The binder covered a surface of spermine N(1)-acetyltransferase 1 from Sauria made up of strands bearing hydrophobic and acidic side chains, a largely nonpolar helix and adjoining loops. All structures and outcomes below were computed from predictions of the interface, not measured.

Target sequence: MSSNSLNRFRVRPAEPRDCTEILRLIKELAAFENMPNAVKVTETDLLRDGFGSRPFFQCLIAEANKDDAMQETDIVGFAMYYYTYDPWIGKLLYLEDFYVMDEYRGWGIGTELLKRLSQQSKPTAAACISLLLFGTSHL

Starting nanobody sequence: QVQLQESGGGLVQAGGSLRLSCAASGNPYYLNIMGWYRQAPGKEREFVAAIVRRSMPVYADSVKGRFTISRDNAKNTVYLQMNSLKPEDTAVYYCASFMEYYWGQGTQVTVSS

Co-folded model of the target and the binder:
């Protein structure tokens, strides 16, 4: 009941089958930002651009378990990112979208998403994120 | 090169409000995660708030519900609205770009009892 064996969520790399749910979350974030008509991308675009031979972006998703034995999960959060290159600094992780559905906040989902991104970031960026994670127990 | 300049600090009584600004200049349009840190005398630097271009904002537990971070991309400026200020919010507040590791020089916020 309070043990880790009751884990209510997990974070994983997105797969092609997730494109429908990723698009839903992109639209939810746009609506949260009062820009519901700004999303032009389609599921076909996401599949081509994120899961082809030369992906333009990478995505982590968060799955929340429904509290039943029916083996149902909801896709409830995501982080969409890509790498840029600065000739003076080097490889930079660029986080484009970061979102967790409101009813799933406080579960630690945002913490796990940011922890995964920190592990892929330069030590200086990781230090900034580490201080963020230390001070924020409610993600 | 990017330069970050904080403004809006000052002296305020407990329960009051301040709004900090962080103006980015130089070639700032590629900056990603922006945020605020603070450091009180004799204490370690701590996280306050962060925002990306499109995301839910992130707040430290100590300020959640009292502080609001926002971003005006047209002005390359990040704001921190600080309400219900407490003496323990007294610190130098620093603006930072996380991924590129640029830092401002800080602005003093002093909250009197």
């Amino acid at each position: 009941m309070s043990s880790n064996s009751l884990n209510r969520f997990r974070v994983r790399p997105a797969e092609p089958r997730d494109c429908t749910e990723i698009l839903r979350l992109i639209k939810e974030l746009a609506a949260f930002e009062n820009m519901p008509n700004a999303v032009k991308v389609t599921e076909t675009d996401l599949l081509r651009d994120g899961f082809g031979s030369r992906p333009f972006f990478q995505c982590l998703i968060a799955e929340a378990n429904k509290d039943d034995a029916m083996q149902e999960t909801d896709i409830v959060g995501f982080a969409m990112y890509y790498y840029t290159y600065d000739p003076w600094i080097g490889k930079l992780l660029y986080l484009e979208d970061f979102y967790v559905m409101d009813e799933y906040r406080g579960w630690g989902i945002g913490t796990e998403l940011l922890k995964r991104l920190s592990q892929q970031s330069k030590p200086t960026a990781a230090a900034c994120i580490s201080l963020l994670l230390f001070g924020t127990s409610h993600l | 090169q990017v330069q970050l300049q904080e403004s809006g600090g000052g002296l305020v009584q407990a329960g009051g409000s301040l709004r900090l600004s962080c103006a980015a200049s130089g070639n700032p349009y590629y900056l990603n995660i922006m945020g605020w840190y603070r450091q009180a005398p004799g204490k370690e630097r701590e996280f306050v708030a962060a925002i990306v271009r499109r995301s839910m904002p992130v707040y430290a537990d100590s300020v959640k519900g009292r502080f609001t971070i926002s971003r005006d991309n047209a002005k390359n400026t990040v704001y921190l609205q600080m309400n219900s200020l407490k003496p323990e919010d007294t610190a130098v507040y620093y603006c930072a770009s996380f991924m590129e590791y640029y830092w401002g020089q800080g602005t003093q916020v002093t909250v009197s009892s």

Numbering is sequential along each chain and follows no antibody scheme. Initially, the binder's CDR1 and CDR2 lay against the target strand around Tyr94 to Phe98, while CDR3 and framework residues Tyr37 and Phe47 met the target helix around Cys128 and Leu132. Each trial modified the incumbent, the best design up to that point.

Trial 1 put proline in place of binder Tyr30, which grazed target Tyr94, and lysine in place of Arg54, which formed salt bridges with target Glu96 and Asp97. The model indicated a greatly weakened interface. No reliable pose emerged. Proline may have distorted CDR1, or lysine may have failed to reproduce arginine's hydrogen bonding.

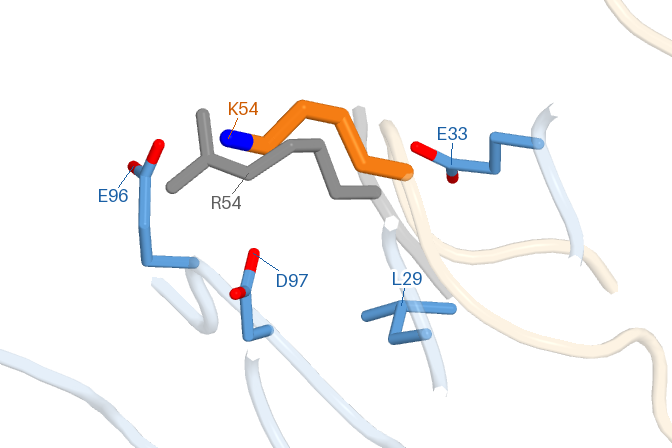
Lysine in place of binder Arg54, with the old side chain gray, the new one orange, and target Leu29, Glu33, Glu96 and Asp97 blue. Each close-up shows one of several predicted models, with close polar atoms joined by dashes; the text follows the consensus of the predictions, so the two can differ.

Trial 2 put glycine in place of binder Phe98, which rested on target Cys128 and Leu132, and leucine in place of Met99, which lightly touched target residues including Leu93 and Ala125. The variant was predicted to bind far less strongly than the incumbent. It docked differently, with Leu99 against target Leu93 and Leu117, possibly because losing the ring removed support on the helix.

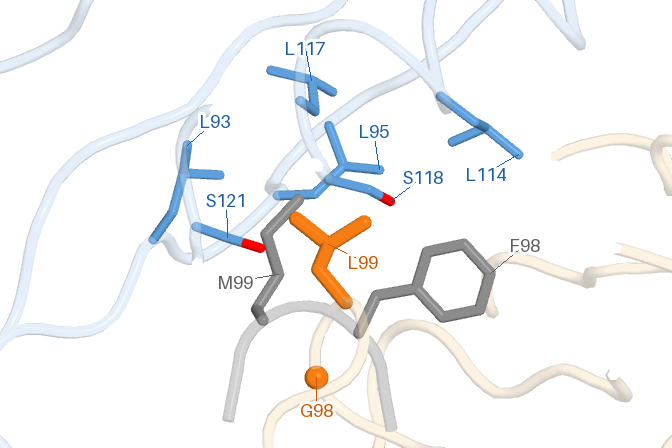
Binder Gly98 and Leu99 near target Leu93 and Leu117, with the old binder overlaid on the new pose.

Trial 3 tested aspartate in place of binder Tyr59, which brushed target Thr136 and His138, and tyrosine in place of Phe98, which lay on the target helix. The computed verdict was a severely impaired binder. The pose shifted: Tyr98 hydrogen-bonded to the backbone of target Leu93, and binder Tyr37 lost target Cys128. The added hydroxyl may have favored this shift, although the aspartate could also have contributed.

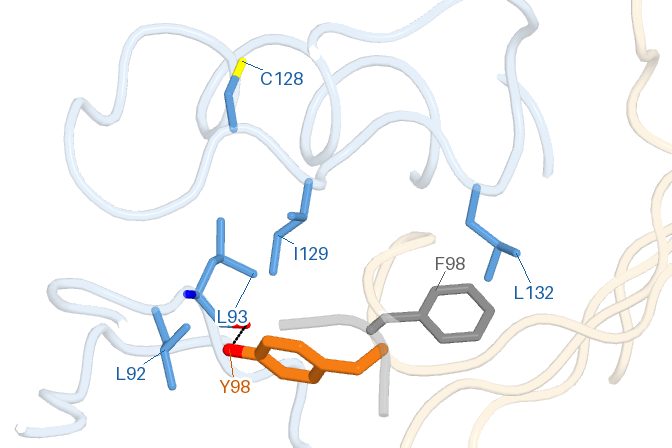
Tyrosine in place of binder Phe98, with target Leu92, Leu93, Cys128 and Leu132.

Trial 4 put methionine in place of binder Asn32, which hydrogen-bonded to the backbone of target Leu95, and serine in place of Val52, which packed against that leucine. Together they produced a large loss in predicted binding. The binder could not be placed confidently. Methionine lacks the hydrogen-bonding amide and serine offers little nonpolar surface, so either could have loosened the hold on the strand.

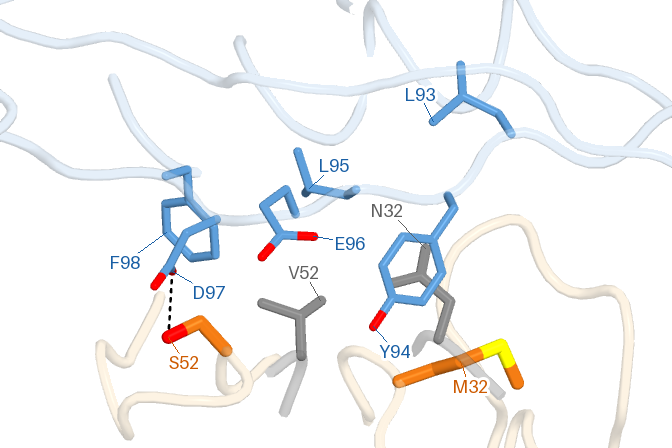
Binder substitutions Met32 and Ser52, with target Leu93 through Phe98.

Trial 5 tested phenylalanine in place of binder Tyr102, which only just reached target Ile89. In the prediction, it fell far short of the incumbent. Phe102 packed against Ile89, but the pose shifted, separating binder Gln1 from target Trp88 and binder Arg53 from target Tyr94. The contacts did not explain why removing a hydroxyl mattered so much.

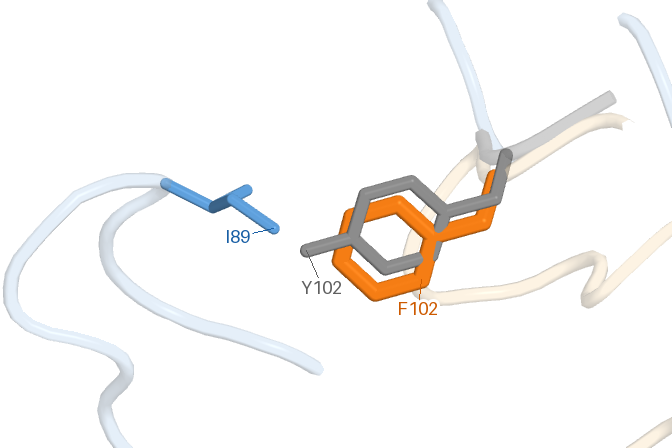
Phenylalanine in place of binder Tyr102, with target Ile89.

Trial 6 put glycine in place of both binder Phe98, on the target helix, and Glu100, which skimmed target Ile89 and Leu92. The variant was modelled as a much worse binder than the incumbent. Gly98 made no lasting contact, and in a shifted pose binder Tyr37 lost target Cys128. Lost bulk and a more flexible CDR3 were plausible causes.

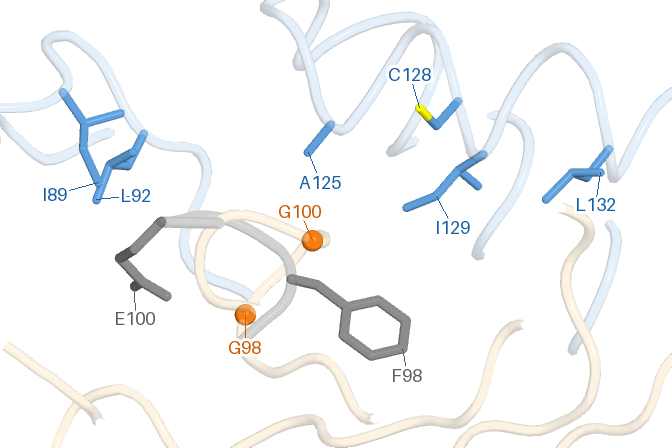
Binder substitutions Gly98 and Gly100, with target Ile89, Leu92, Cys128 and Leu132.

Trial 7 put glutamate in place of binder Arg54, the partner of target Glu96 and Asp97. According to the model, this weakened the interface. The binder adopted another pose, in which Glu54 had no stable partner. Repulsion from the target's acidic side chains was a likely reason.

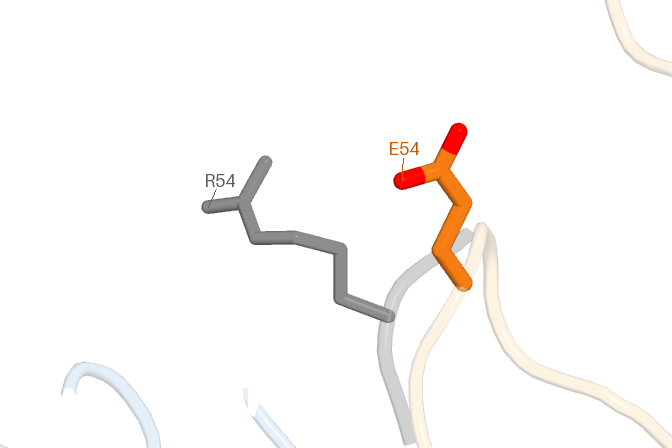
Glutamate in place of binder Arg54, with the old binder overlaid on the new pose and no target residue near enough to draw.

Trial 8 combined glycine in place of binder Phe98 with histidine in place of Tyr101. Both original rings touched target Cys128, and the tyrosine also met target Thr124. Predicted binding was far weaker than the incumbent's. No dependable pose was found, perhaps because too little CDR3 surface remained to cover the helix.

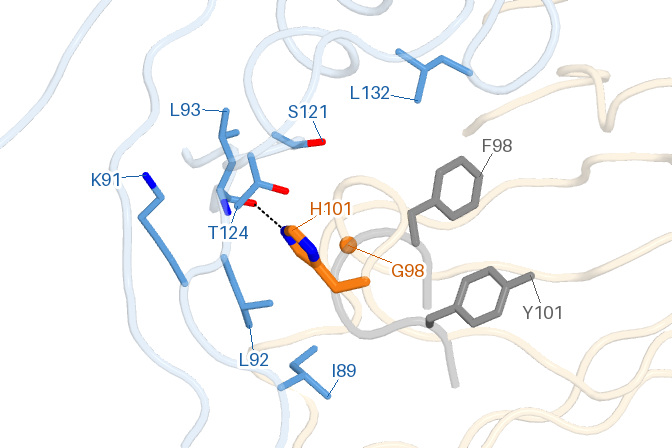
Binder substitutions Gly98 and His101, with target Leu92, Leu93, Thr124 and Leu132.

Trial 9 put leucine in place of binder Arg53, which lay against target Tyr94, and phenylalanine in place of the salt-bridging Arg54. The prediction was an impaired binder. In a different pose, Leu53 met target Glu96, Asp97 and Phe98, while Phe54 found no steady contact. Nonpolar side chains probably suited this acidic patch less well.

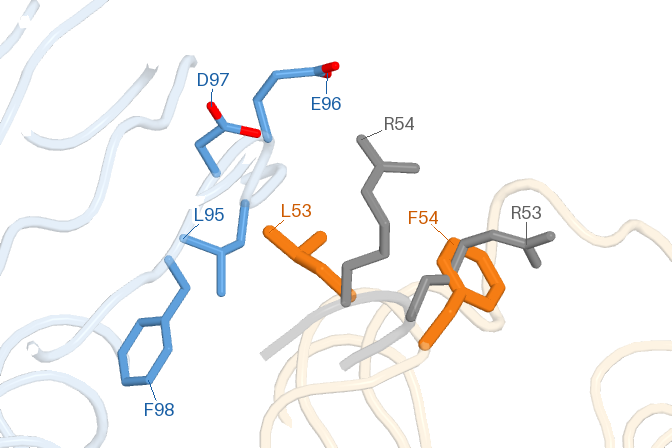
Binder Leu53 and Phe54 with target Leu95 through Phe98, the old binder overlaid on the new pose.

Trial 10 put isoleucine in place of binder Val58, which touched target Leu132 and Leu139, and leucine in place of binder Phe98, which touched target Cys128 and Leu132. The pair produced a gain in predicted binding and was carried forward. Ile58 kept valine's contacts and also reached the target's own Phe98. Binder Leu98 retained only Cys128, while neighboring Met99 settled on target Ala125. A better hydrophobic fit was the likely reason, though neither substitution was tested alone.

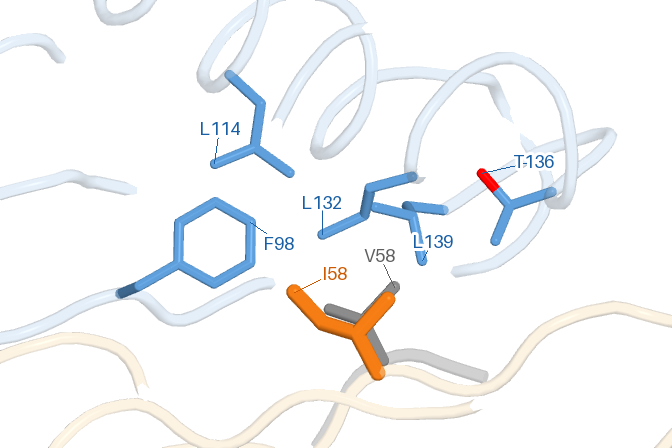
Isoleucine in place of binder Val58, with target Phe98, Leu132 and Leu139.

Trial 11 tested aspartate in place of binder Asn32, bonded to the target Leu95 backbone, and leucine in place of Ile58, which met target Phe98, Leu132 and Leu139. The modelled variant greatly underperformed the new incumbent. Its placement was uncertain. Aspartate's side chain cannot donate a hydrogen bond as asparagine's does, which may have mattered, as may leucine's different branching.

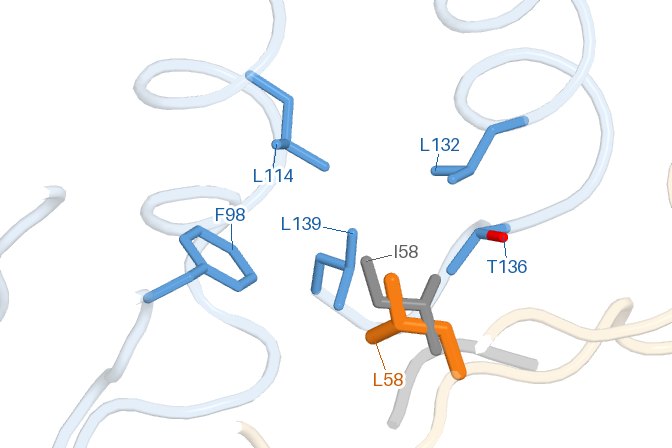
Leucine in place of binder Ile58, with target Phe98, Leu132 and Leu139.

Trial 12 put glutamate in place of binder Tyr101, on target Thr124 and Cys128, and leucine in place of Tyr102, by then packed against target Ile89. This was predicted to be a far worse binder. Glu101 touched target Ala127 and Cys128, Leu102 had no consistent contact, and binder Met99 lost target Ala125. New contacts elsewhere apparently did not make up for the aromatic rings.

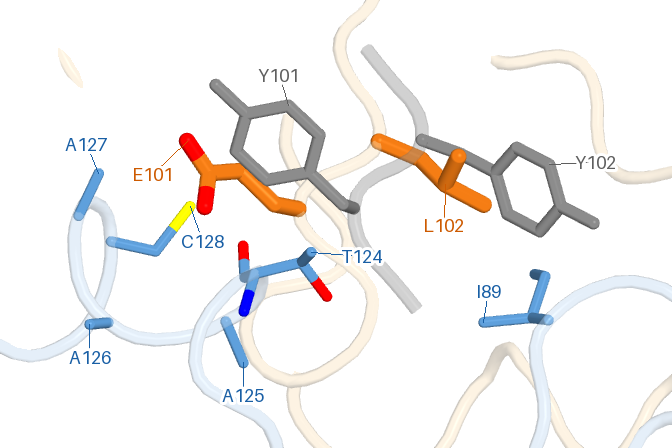
Binder substitutions Glu101 and Leu102, with target Ile89, Thr124, Ala127 and Cys128.

Trial 13 put glycine in place of binder Leu31, which grazed target Tyr94, and isoleucine in place of Ser55, which touched target Phe98 and hydrogen-bonded through its backbone to target Glu33. The model showed a weaker interface. Ile55 merely packed against Glu33, Gly31 made no steady contact, and binder Met56 lost target Arg105. Crowding in CDR2 or a looser CDR1 may have been responsible.

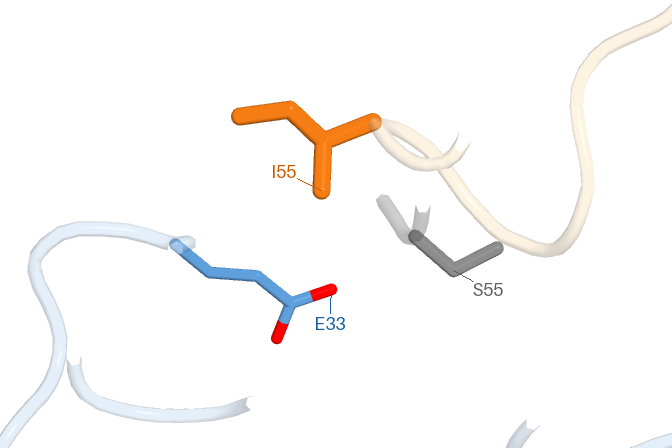
Isoleucine in place of binder Ser55 beside target Glu33, with the old binder overlaid on the new pose.

Trial 14 combined histidine in place of binder Asn32, on target Tyr94 and Leu95, with methionine in place of Leu98, on target Cys128. The variant was expected to bind much less strongly than the incumbent. It had no convincing pose. The histidine ring may have fitted poorly against the strand, but its effect could not be separated from methionine's.

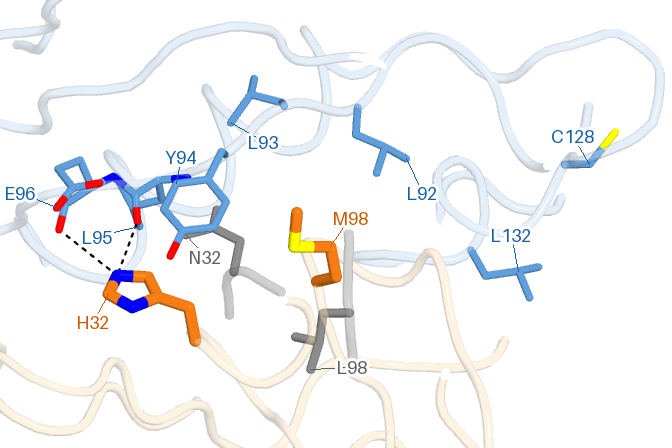
Binder substitutions His32 and Met98, with target Tyr94, Leu95, Cys128 and Leu132.

Trial 15 put alanine in place of binder Tyr30 and lysine in place of Arg54. In this incumbent, the tyrosine hydrogen-bonded to target Asp86 and the arginine rested against target Glu33. The computed result was a greatly impaired binder. Ala30 lost the hydrogen bond and Lys54 scarcely reached Glu33. Either loss could have mattered, since, as in trial 1, both positions changed together.

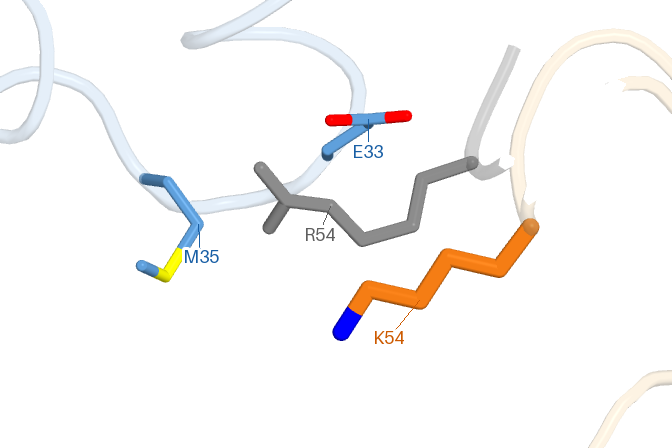
Lysine in place of binder Arg54, with target Glu33 and Met35.

Trial 16 tested arginine in place of binder Asn32, which touched target Tyr94 and bonded to the Leu95 backbone. This substitution alone produced a large loss in predicted binding. As with every earlier variant at this position, no trustworthy pose resulted, suggesting that the site needed a compact, neutral hydrogen-bonding group.

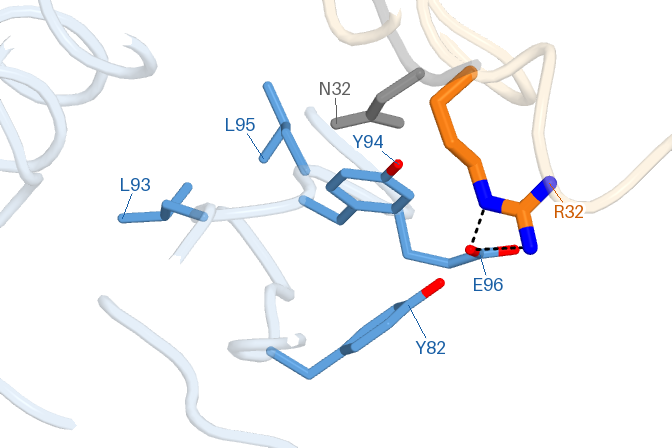
Arginine in place of binder Asn32, with target Tyr94, Leu95 and Glu96.

Trial 17 tested phenylalanine in place of binder Val52, which packed against target Leu95. It outperformed the incumbent in the prediction and was carried forward. Phe52 kept the Leu95 contact and extended to target Phe98, so the larger ring probably covered more of the strand's hydrophobic surface.

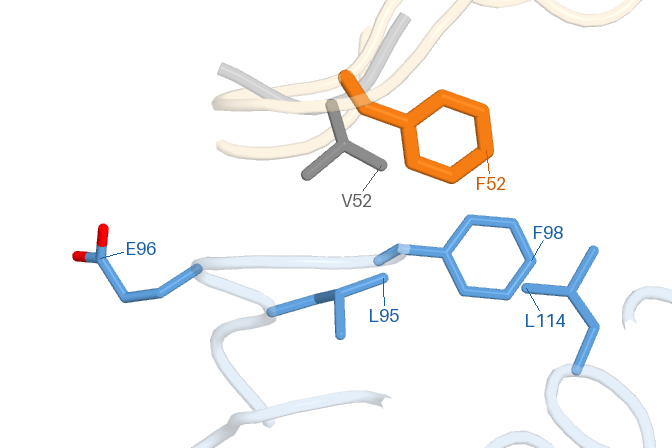
Phenylalanine in place of binder Val52, with target Leu95, Phe98 and Leu114.

Trial 18 put aspartate in place of binder Arg54, which now touched target Leu29, formed salt bridges with Glu96 and Asp97, and shared backbone hydrogen bonds with target Glu96 and Phe98. The variant was modelled as a far worse binder than the incumbent. It could not be positioned reliably, consistent with repulsion between like charges.

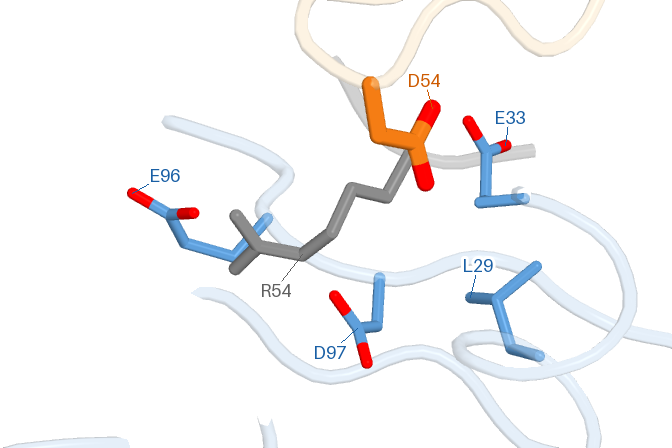
Aspartate in place of binder Arg54, overlaid on the earlier design's pose, with target Leu29, Glu33, Glu96 and Asp97.

The best design was that of trial 17, carrying phenylalanine in place of Val52, isoleucine in place of Val58 and leucine in place of Phe98. Its interface was predicted with confidence and ranked far above that of the starting design.

Final sequence: QVQLQESGGGLVQAGGSLRLSCAASGNPYYLNIMGWYRQAPGKEREFVAAIFRRSMPIYADSVKGRFTISRDNAKNTVYLQMNSLKPEDTAVYYCASLMEYYWGQGTQVTVSS

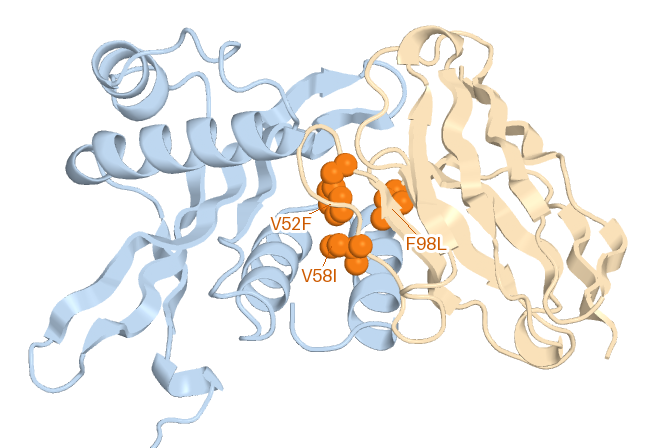
The final complex, with the target pale blue, the binder pale orange and the side chains that differ from the start as orange spheres.

Overall, the predictions favored well-fitted hydrophobic side chains alongside preserved polar contacts with the target strand. The clearest gain was an aromatic ring at binder position 52, spanning target Leu95 and Phe98. Binder Ile58, against target Leu132 and Leu139, and Leu98, against target Cys128, were favored as a pair. The preferred polar residues were binder Asn32, bonded to the target Leu95 backbone, and Arg54, paired with target Glu96 and Asp97. The best design also kept a small Ser55 and tyrosines at 101 and 102, while its framework contacts through Tyr37, Phe47 and Asp61 went untested.

The predictions disfavored replacing binder Asn32, placing an acid at position 54 and removing the Tyr102 hydroxyl. Glycine in CDR3 and replacement of binder Tyr30 also fared poorly, although both were seen only in combined substitutions.